Scientist: The target is a nucleic acid binding transcriptional terminator from Helicobacter: MKKEKSVIVRFYSAKSIRMCITCKNRFLQSKLIRFKAGETKLSPYNGIGRSFYICNECLIKPKTVNHIKKYIKHNEDIKEQLKEITQIWQVSKK

The starting nanobody, numbered sequentially along its chain, is: QVQLVESGGGSVQAGGSLRLSCAASGTTSDIYPMGWFRQAPGKEREGVAALNSFTDTTYYADSVKGRFTVSLDNAKNTVYLQMNSLKPEDTALYYCAAARGVVRRILDPEEYTYWGQGTQVTVSA

Predicted complex (target, then binder):
Amino acid sequence: MKKEKSVIVRFYSAKSIRMCITCKNRFLQSKLIRFKAGETKLSPYNGIGRSFYICNECLIKPKTVNHIKKYIKHNEDIKEQLKEITQIWQVSKK
Amino acid sequence: QVQLVESGGGSVQAGGSLRLSCAASGTTSDIYPMGWFRQAPGKEREGVAALNSFTDTTYYADSVKGRFTVSLDNAKNTVYLQMNSLKPEDTALYYCAAARGVVRRILDPEEYTYWGQGTQVTVSA
Repeated sequence: MKKEKSVIVRFYSAKSIRMCITCKNRFLQSKLIRFKAGETKLSPYNGIGRSFYICNECLIKPKTVNHIKKYIKHNEDIKEQLKEITQIWQVSKK
Repeated sequence: QVQLVESGGGSVQAGGSLRLSCAASGTTSDIYPMGWFRQAPGKEREGVAALNSFTDTTYYADSVKGRFTVSLDNAKNTVYLQMNSLKPEDTALYYCAAARGVVRRILDPEEYTYWGQGTQVTVSA
């Protein structure tokens, strides 16, 4: 993807390798869903500070909730928050 | 590890209806996105309709909105495509597809891993 001075460039590095917090396998960063660490609830990465990653297959696994708890301050409704973020993350072809 | 079998294709006059079925078998417990794709001769395969049972959401190509409905019978691991008000432009080989976990571009065939062999739909004027 082409670099420009924007939030998109700061969020994205297609050549970087990152680990899924659940399965511990390594993936290209572009193949992972990225979340903001240290927040009071689960939220998408906003371009600033620490983040963590979950692969597409682990997003739906029940044990992923337990792994997420290590990265956020408030553990309420993690499963519902995951569904909401996944729905925003998904797009139809345009 | 996952097999998809389409059925329900056939010939129909314009304005008619058909219902396609896609039965999934094998290791399906983490299959959430399932979708319908089509390919007319000389054209690229395109997304028609899809659903994601993890988020309980459905998606449609603009060309079929209001005419086609995708649905899932969880008990049978079977996804359906109800096609109403069919047009000659809907003539194509229709494929069922699925993937594990979730996908971002739900109407993009490149996101999907498992594919059926296809069922022909022919709509005559």

Colleague: Every structure and binding outcome here comes from computational prediction rather than measurement.

Scientist: The first candidate combines T55Q and V102N. The binder's T55 rests on target T86 and Q87, while V102 hydrogen-bonds to target N56 and touches L59, T86 and W89. What happens?

Colleague: It scores far below the starting design, which remains our template, and has no reliable pose. Asparagine may be too polar for L59 and W89, though either substitution could be responsible.

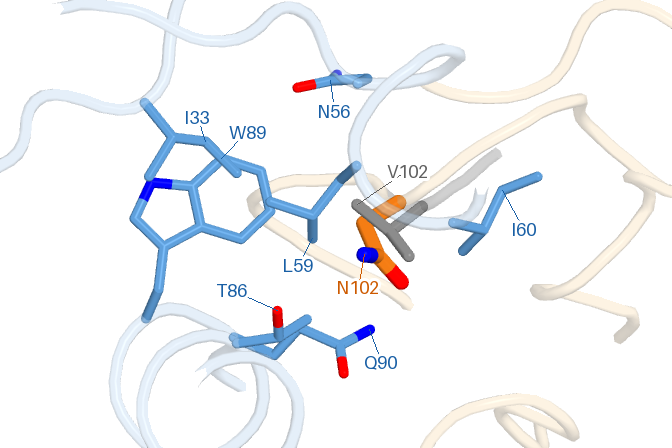
V102N is overlaid on the template's pose, old side chain gray and new orange, with target residues including N56, L59 and W89 in blue. Here and below, any dashes link polar atoms that lie close in one sampled model; a bond that most other predictions lack is treated as absent in the text.

Scientist: What about V103L? That valine makes a backbone hydrogen bond to target Q90.

Colleague: It is expected to hurt. The placement becomes uncertain, and a backbone contact alone doesn't explain why.

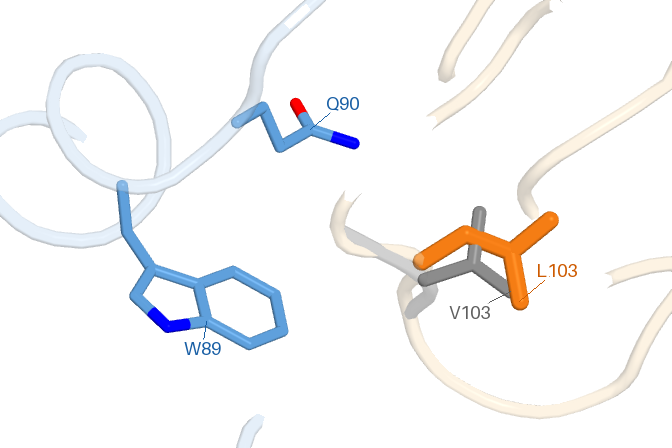
V103L appears beside target W89 and Q90.

Scientist: In CDR2, T57 lies against target Q87. How does T57I fare?

Colleague: It scores far below the template, with no dependable pose. Isoleucine lacks threonine's hydroxyl and may suit this polar neighbor poorly.

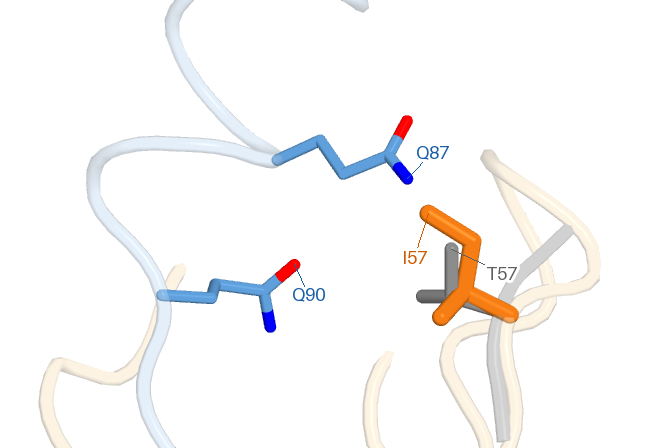
T57I is overlaid on the template's pose near target Q87 and Q90.

Scientist: Suppose T55L, beside target T86 and Q87, comes with V102I, beside target L59 and W89?

Colleague: The pair is expected to hurt badly. No convincing arrangement emerges, so simply adding hydrophobic bulk at both sites seems insufficient.

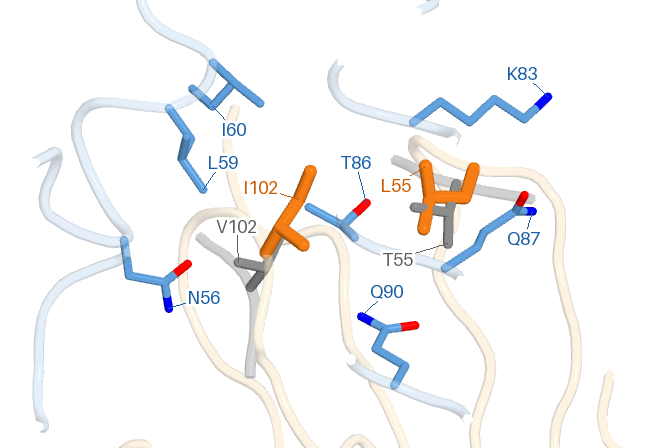
V102I and T55L are shown with target L59, I60, T86 and Q87.

Scientist: In CDR3, R104 lies against target W89, hydrogen-bonds to its backbone, and pairs backbones with target V91. What does R104N do?

Colleague: That candidate falls far below the template and has no settled position. Asparagine is probably too short to reproduce arginine's contacts with W89.

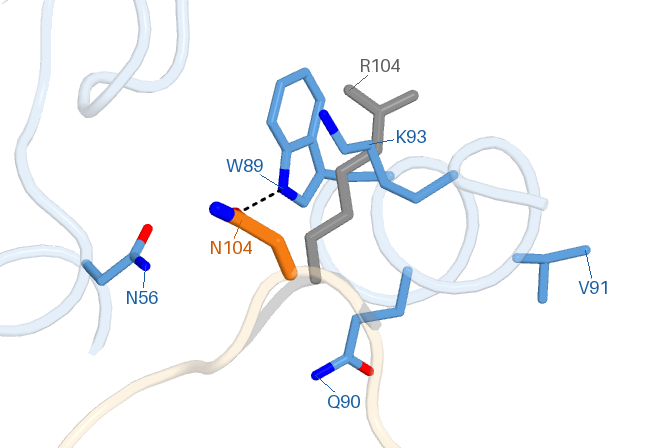
R104N is drawn with target W89, Q90 and V91.

Scientist: And S53A with T55I? S53 has no steady partner, while T55 touches target T86 and Q87.

Colleague: Together they score far below the template. Without a trustworthy pose, I can't say whether either lost hydroxyl is the cause.

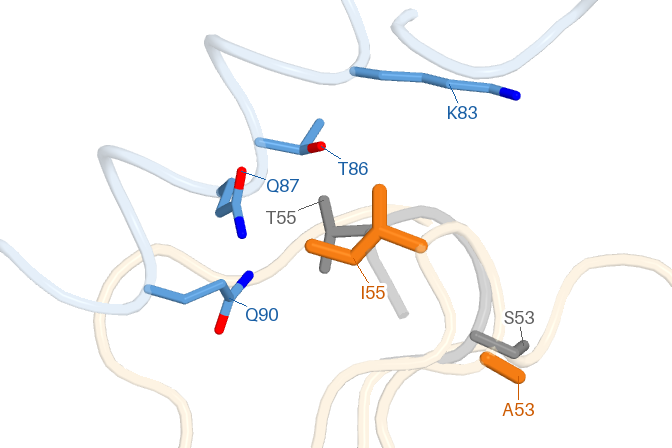
T55I and S53A appear with target K83, T86 and Q87.

Scientist: N52 hydrogen-bonds to target Q90, and L107 only grazes target S92. How about N52S plus L107S?

Colleague: They are expected to hurt considerably, and the pose is unresolved. Serine may not reach Q90, but the substitution at 107 could also matter.

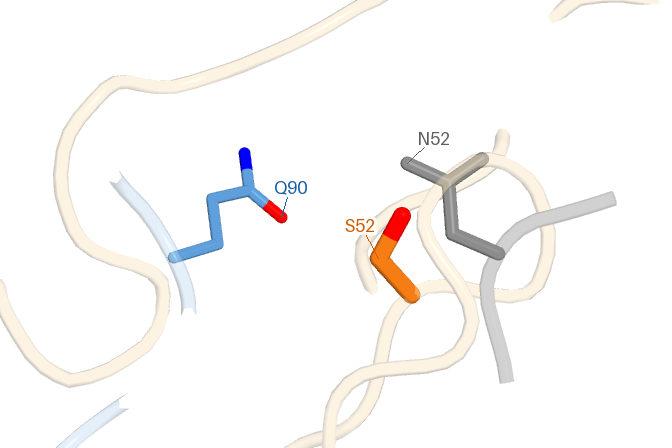
N52S is shown beside target Q90.

Scientist: Take T55Y, G101T and V103P together. T55 touches target T86 and Q87, G101 brushes target N56, E57 and I60, and V103's backbone bonds to target Q90.

Colleague: This candidate scores above the template and replaces it. Y55 hydrogen-bonds to the target's L59 backbone, packs against I60, L82, K83 and T86, and makes a backbone hydrogen bond to K83. T101 meets target N56 and E57, while P103 keeps the Q90 bond.

Elsewhere, binder P33 replaces Y32 against target I60, F54 leaves target K83 and gains P62 and a backbone bond to K79, and N52 loses its bond to target Q90. Tyrosine may fill space between helices, and proline may stiffen CDR3, but no substitution is isolated.

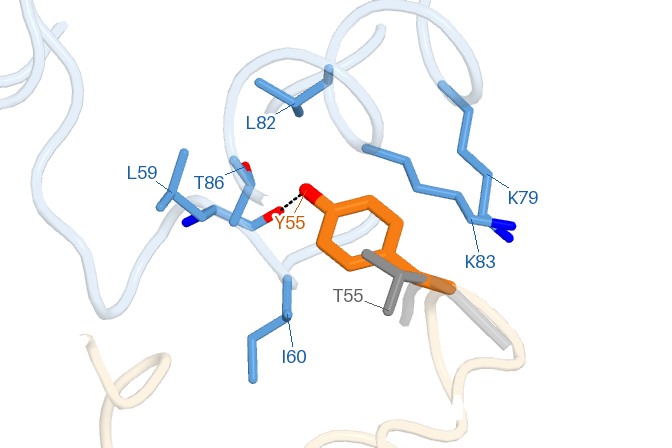
T55Y is shown among target L59, I60, L82 and K83, with the old binder overlaid on the new pose.

Scientist: F54 now touches target I60, P62 and K79, and Y55 bonds to target L59. What follows from F54M with Y55F?

Colleague: The result is far below the new template, with no credible pose. Phenylalanine lacks the hydroxyl for that L59 bond, though losing the ring at 54 might matter as much.

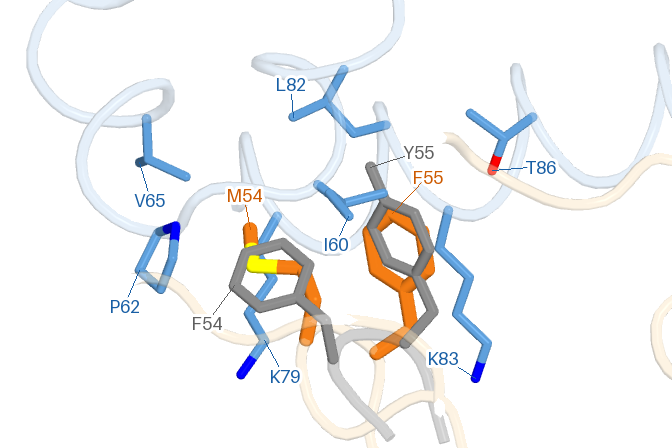
Y55F and F54M appear among target I60, P62, K79 and L82.

Scientist: Consider Y55D, R104L and I106L. On the target, Y55 contacts I60 and L82, R104 contacts W89, and I106 touches Q90 and S92 while pairing backbones with V91.

Colleague: The trio is expected to hurt greatly, leaving the placement unclear. Plausible costs are a charge beside hydrophobic residues and the loss of arginine's side-chain hydrogen bond.

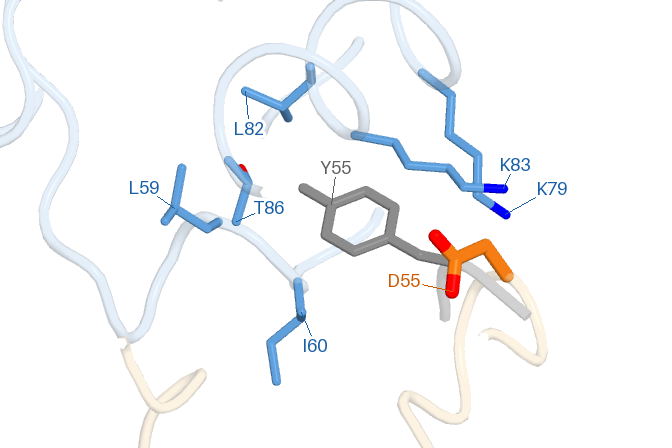
Y55D is overlaid on the template's pose near target L59, I60 and L82.

Scientist: What of T101Y and P103F? T101 sits against target N56 and E57, and P103's backbone bonds to target Q90.

Colleague: They score far below the template, without a reliable pose. Two aromatic side chains may crowd or reshape the loop.

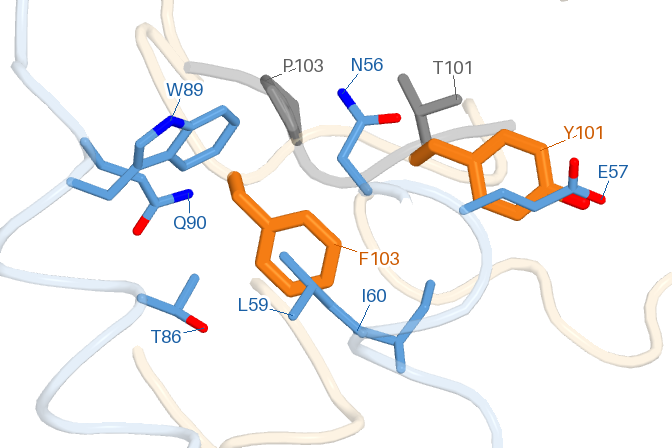
P103F and T101Y are overlaid on the template's pose near target N56, E57 and Q90.

Scientist: Another candidate has M34L, Y55I and P103V. M34 has no steady target contact, Y55 bonds to target L59, and P103 to target Q90. How does it compare?

Colleague: It lands far below the template, with its position undetermined. Isoleucine offers neither tyrosine's ring nor its hydroxyl, a possible cause that can't be separated from the other substitutions.

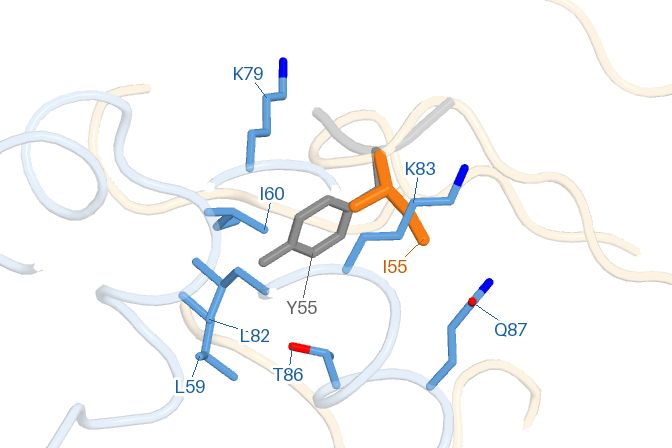
Y55I is overlaid on the template's pose beside target L59, I60 and L82.

Scientist: In this template, T57 rests on target K83. What does T57D bring?

Colleague: It is expected to hurt, even though D57 forms a salt bridge with K83 and a hydrogen bond to target Q87. Those contacts don't explain the decline; perhaps they fail to repay the cost of stripping water from the charges.

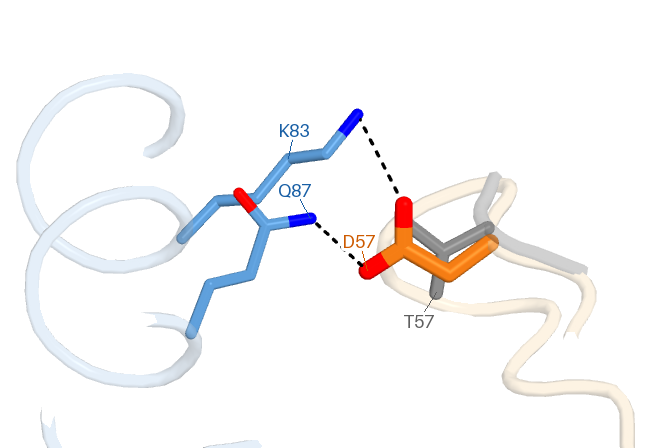
T57D is drawn with target K83 and Q87.

Scientist: V102 currently bonds through its backbone to target N56 and touches L59 and I60. And V102L?

Colleague: Leucine scores above valine and is carried forward. It keeps the backbone pairing with N56 and the L59 and I60 contacts, and also reaches target T86 and W89, while binder Y55 lets go of T86. The longer hydrophobic side chain probably fills this patch more fully.

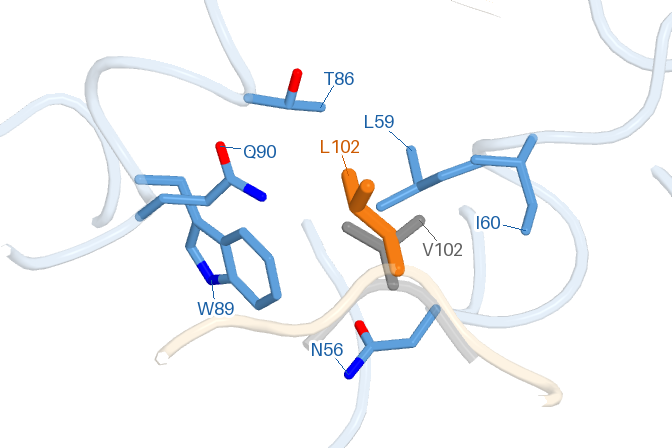
V102L appears among target N56, L59, I60, T86 and W89.

Scientist: How about D30N with T101G? D30, in CDR1, has no steady partner, and T101 touches target N56 and E57.

Colleague: The pair is expected to help, and both enter the template. N30 still lacks a steady contact, and G101 only skims target N56, E57 and I60, but binder R100 now packs against E57. Glycine may make room for that, or removing D30's charge may contribute.

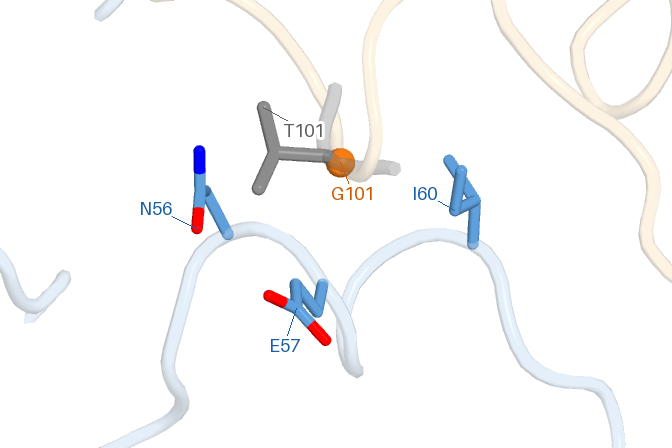
T101G is shown with target N56, E57 and I60.

Scientist: L102 now bonds to target N56 and contacts L59, I60, T86, W89 and Q90. What happens with L102R?

Colleague: It scores far below the template. The binder adopts a different pose, where R102 pairs backbones with target I88 and touches W89. The largely hydrophobic patch probably accommodates a charge poorly.

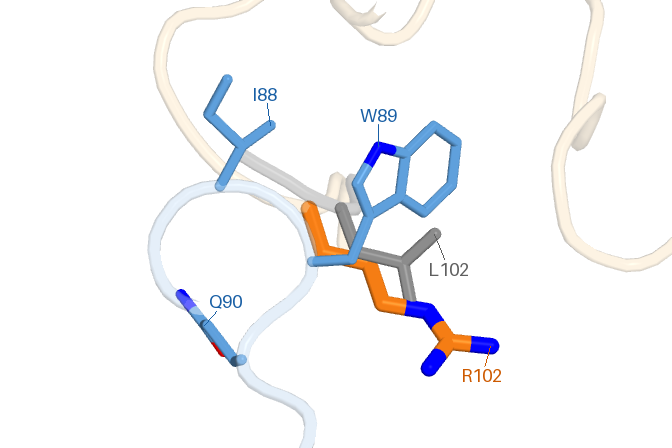
L102R is shown near target I88, W89 and Q90, with the old binder overlaid on the new pose.

Scientist: Which design is best overall?

Colleague: The one carrying D30N, T55Y, V102L and V103P, with glycine restored at 101. It scores far above the start, and its interface is confidently predicted: QVQLVESGGGSVQAGGSLRLSCAASGTTSNIYPMGWFRQAPGKEREGVAALNSFYDTTYYADSVKGRFTVSLDNAKNTVYLQMNSLKPEDTALYYCAAARGLPRRILDPEEYTYWGQGTQVTVSA

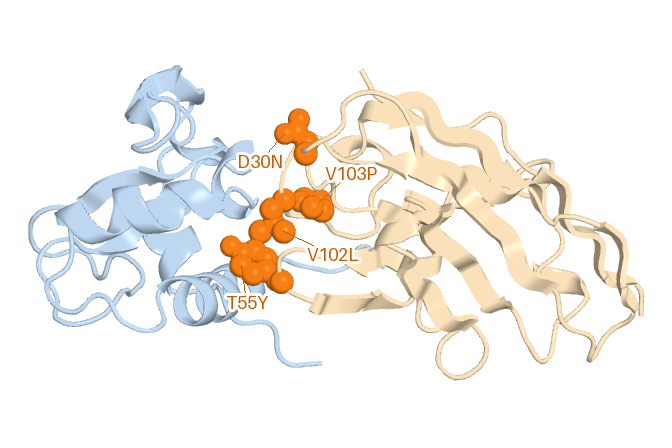
The whole final complex shows the target in pale blue, the binder in pale orange, and side chains that differ from the start as orange spheres.

Scientist: So what does this target want from a binder?

Colleague: The predictions favor aromatic residues in CDR2: F54 against target I60, K61, P62 and K79, and Y55 against I60, L82 and K83, with its hydroxyl reaching the L59 backbone. Neither position is ever varied alone. The clearest preference is leucine at binder 102, against target L59, I60 and W89.

Around it, they favor R100 in a salt bridge with target E57, glycine at 101, and a long arginine at 104 against target W89. The backbones of P103, R104 and I106 fasten CDR3 to target Q90 and V91.

They disfavor arginine at 102, leucine at 103, asparagine at 104, and isoleucine or aspartate at 57, even when the aspartate gains a salt bridge.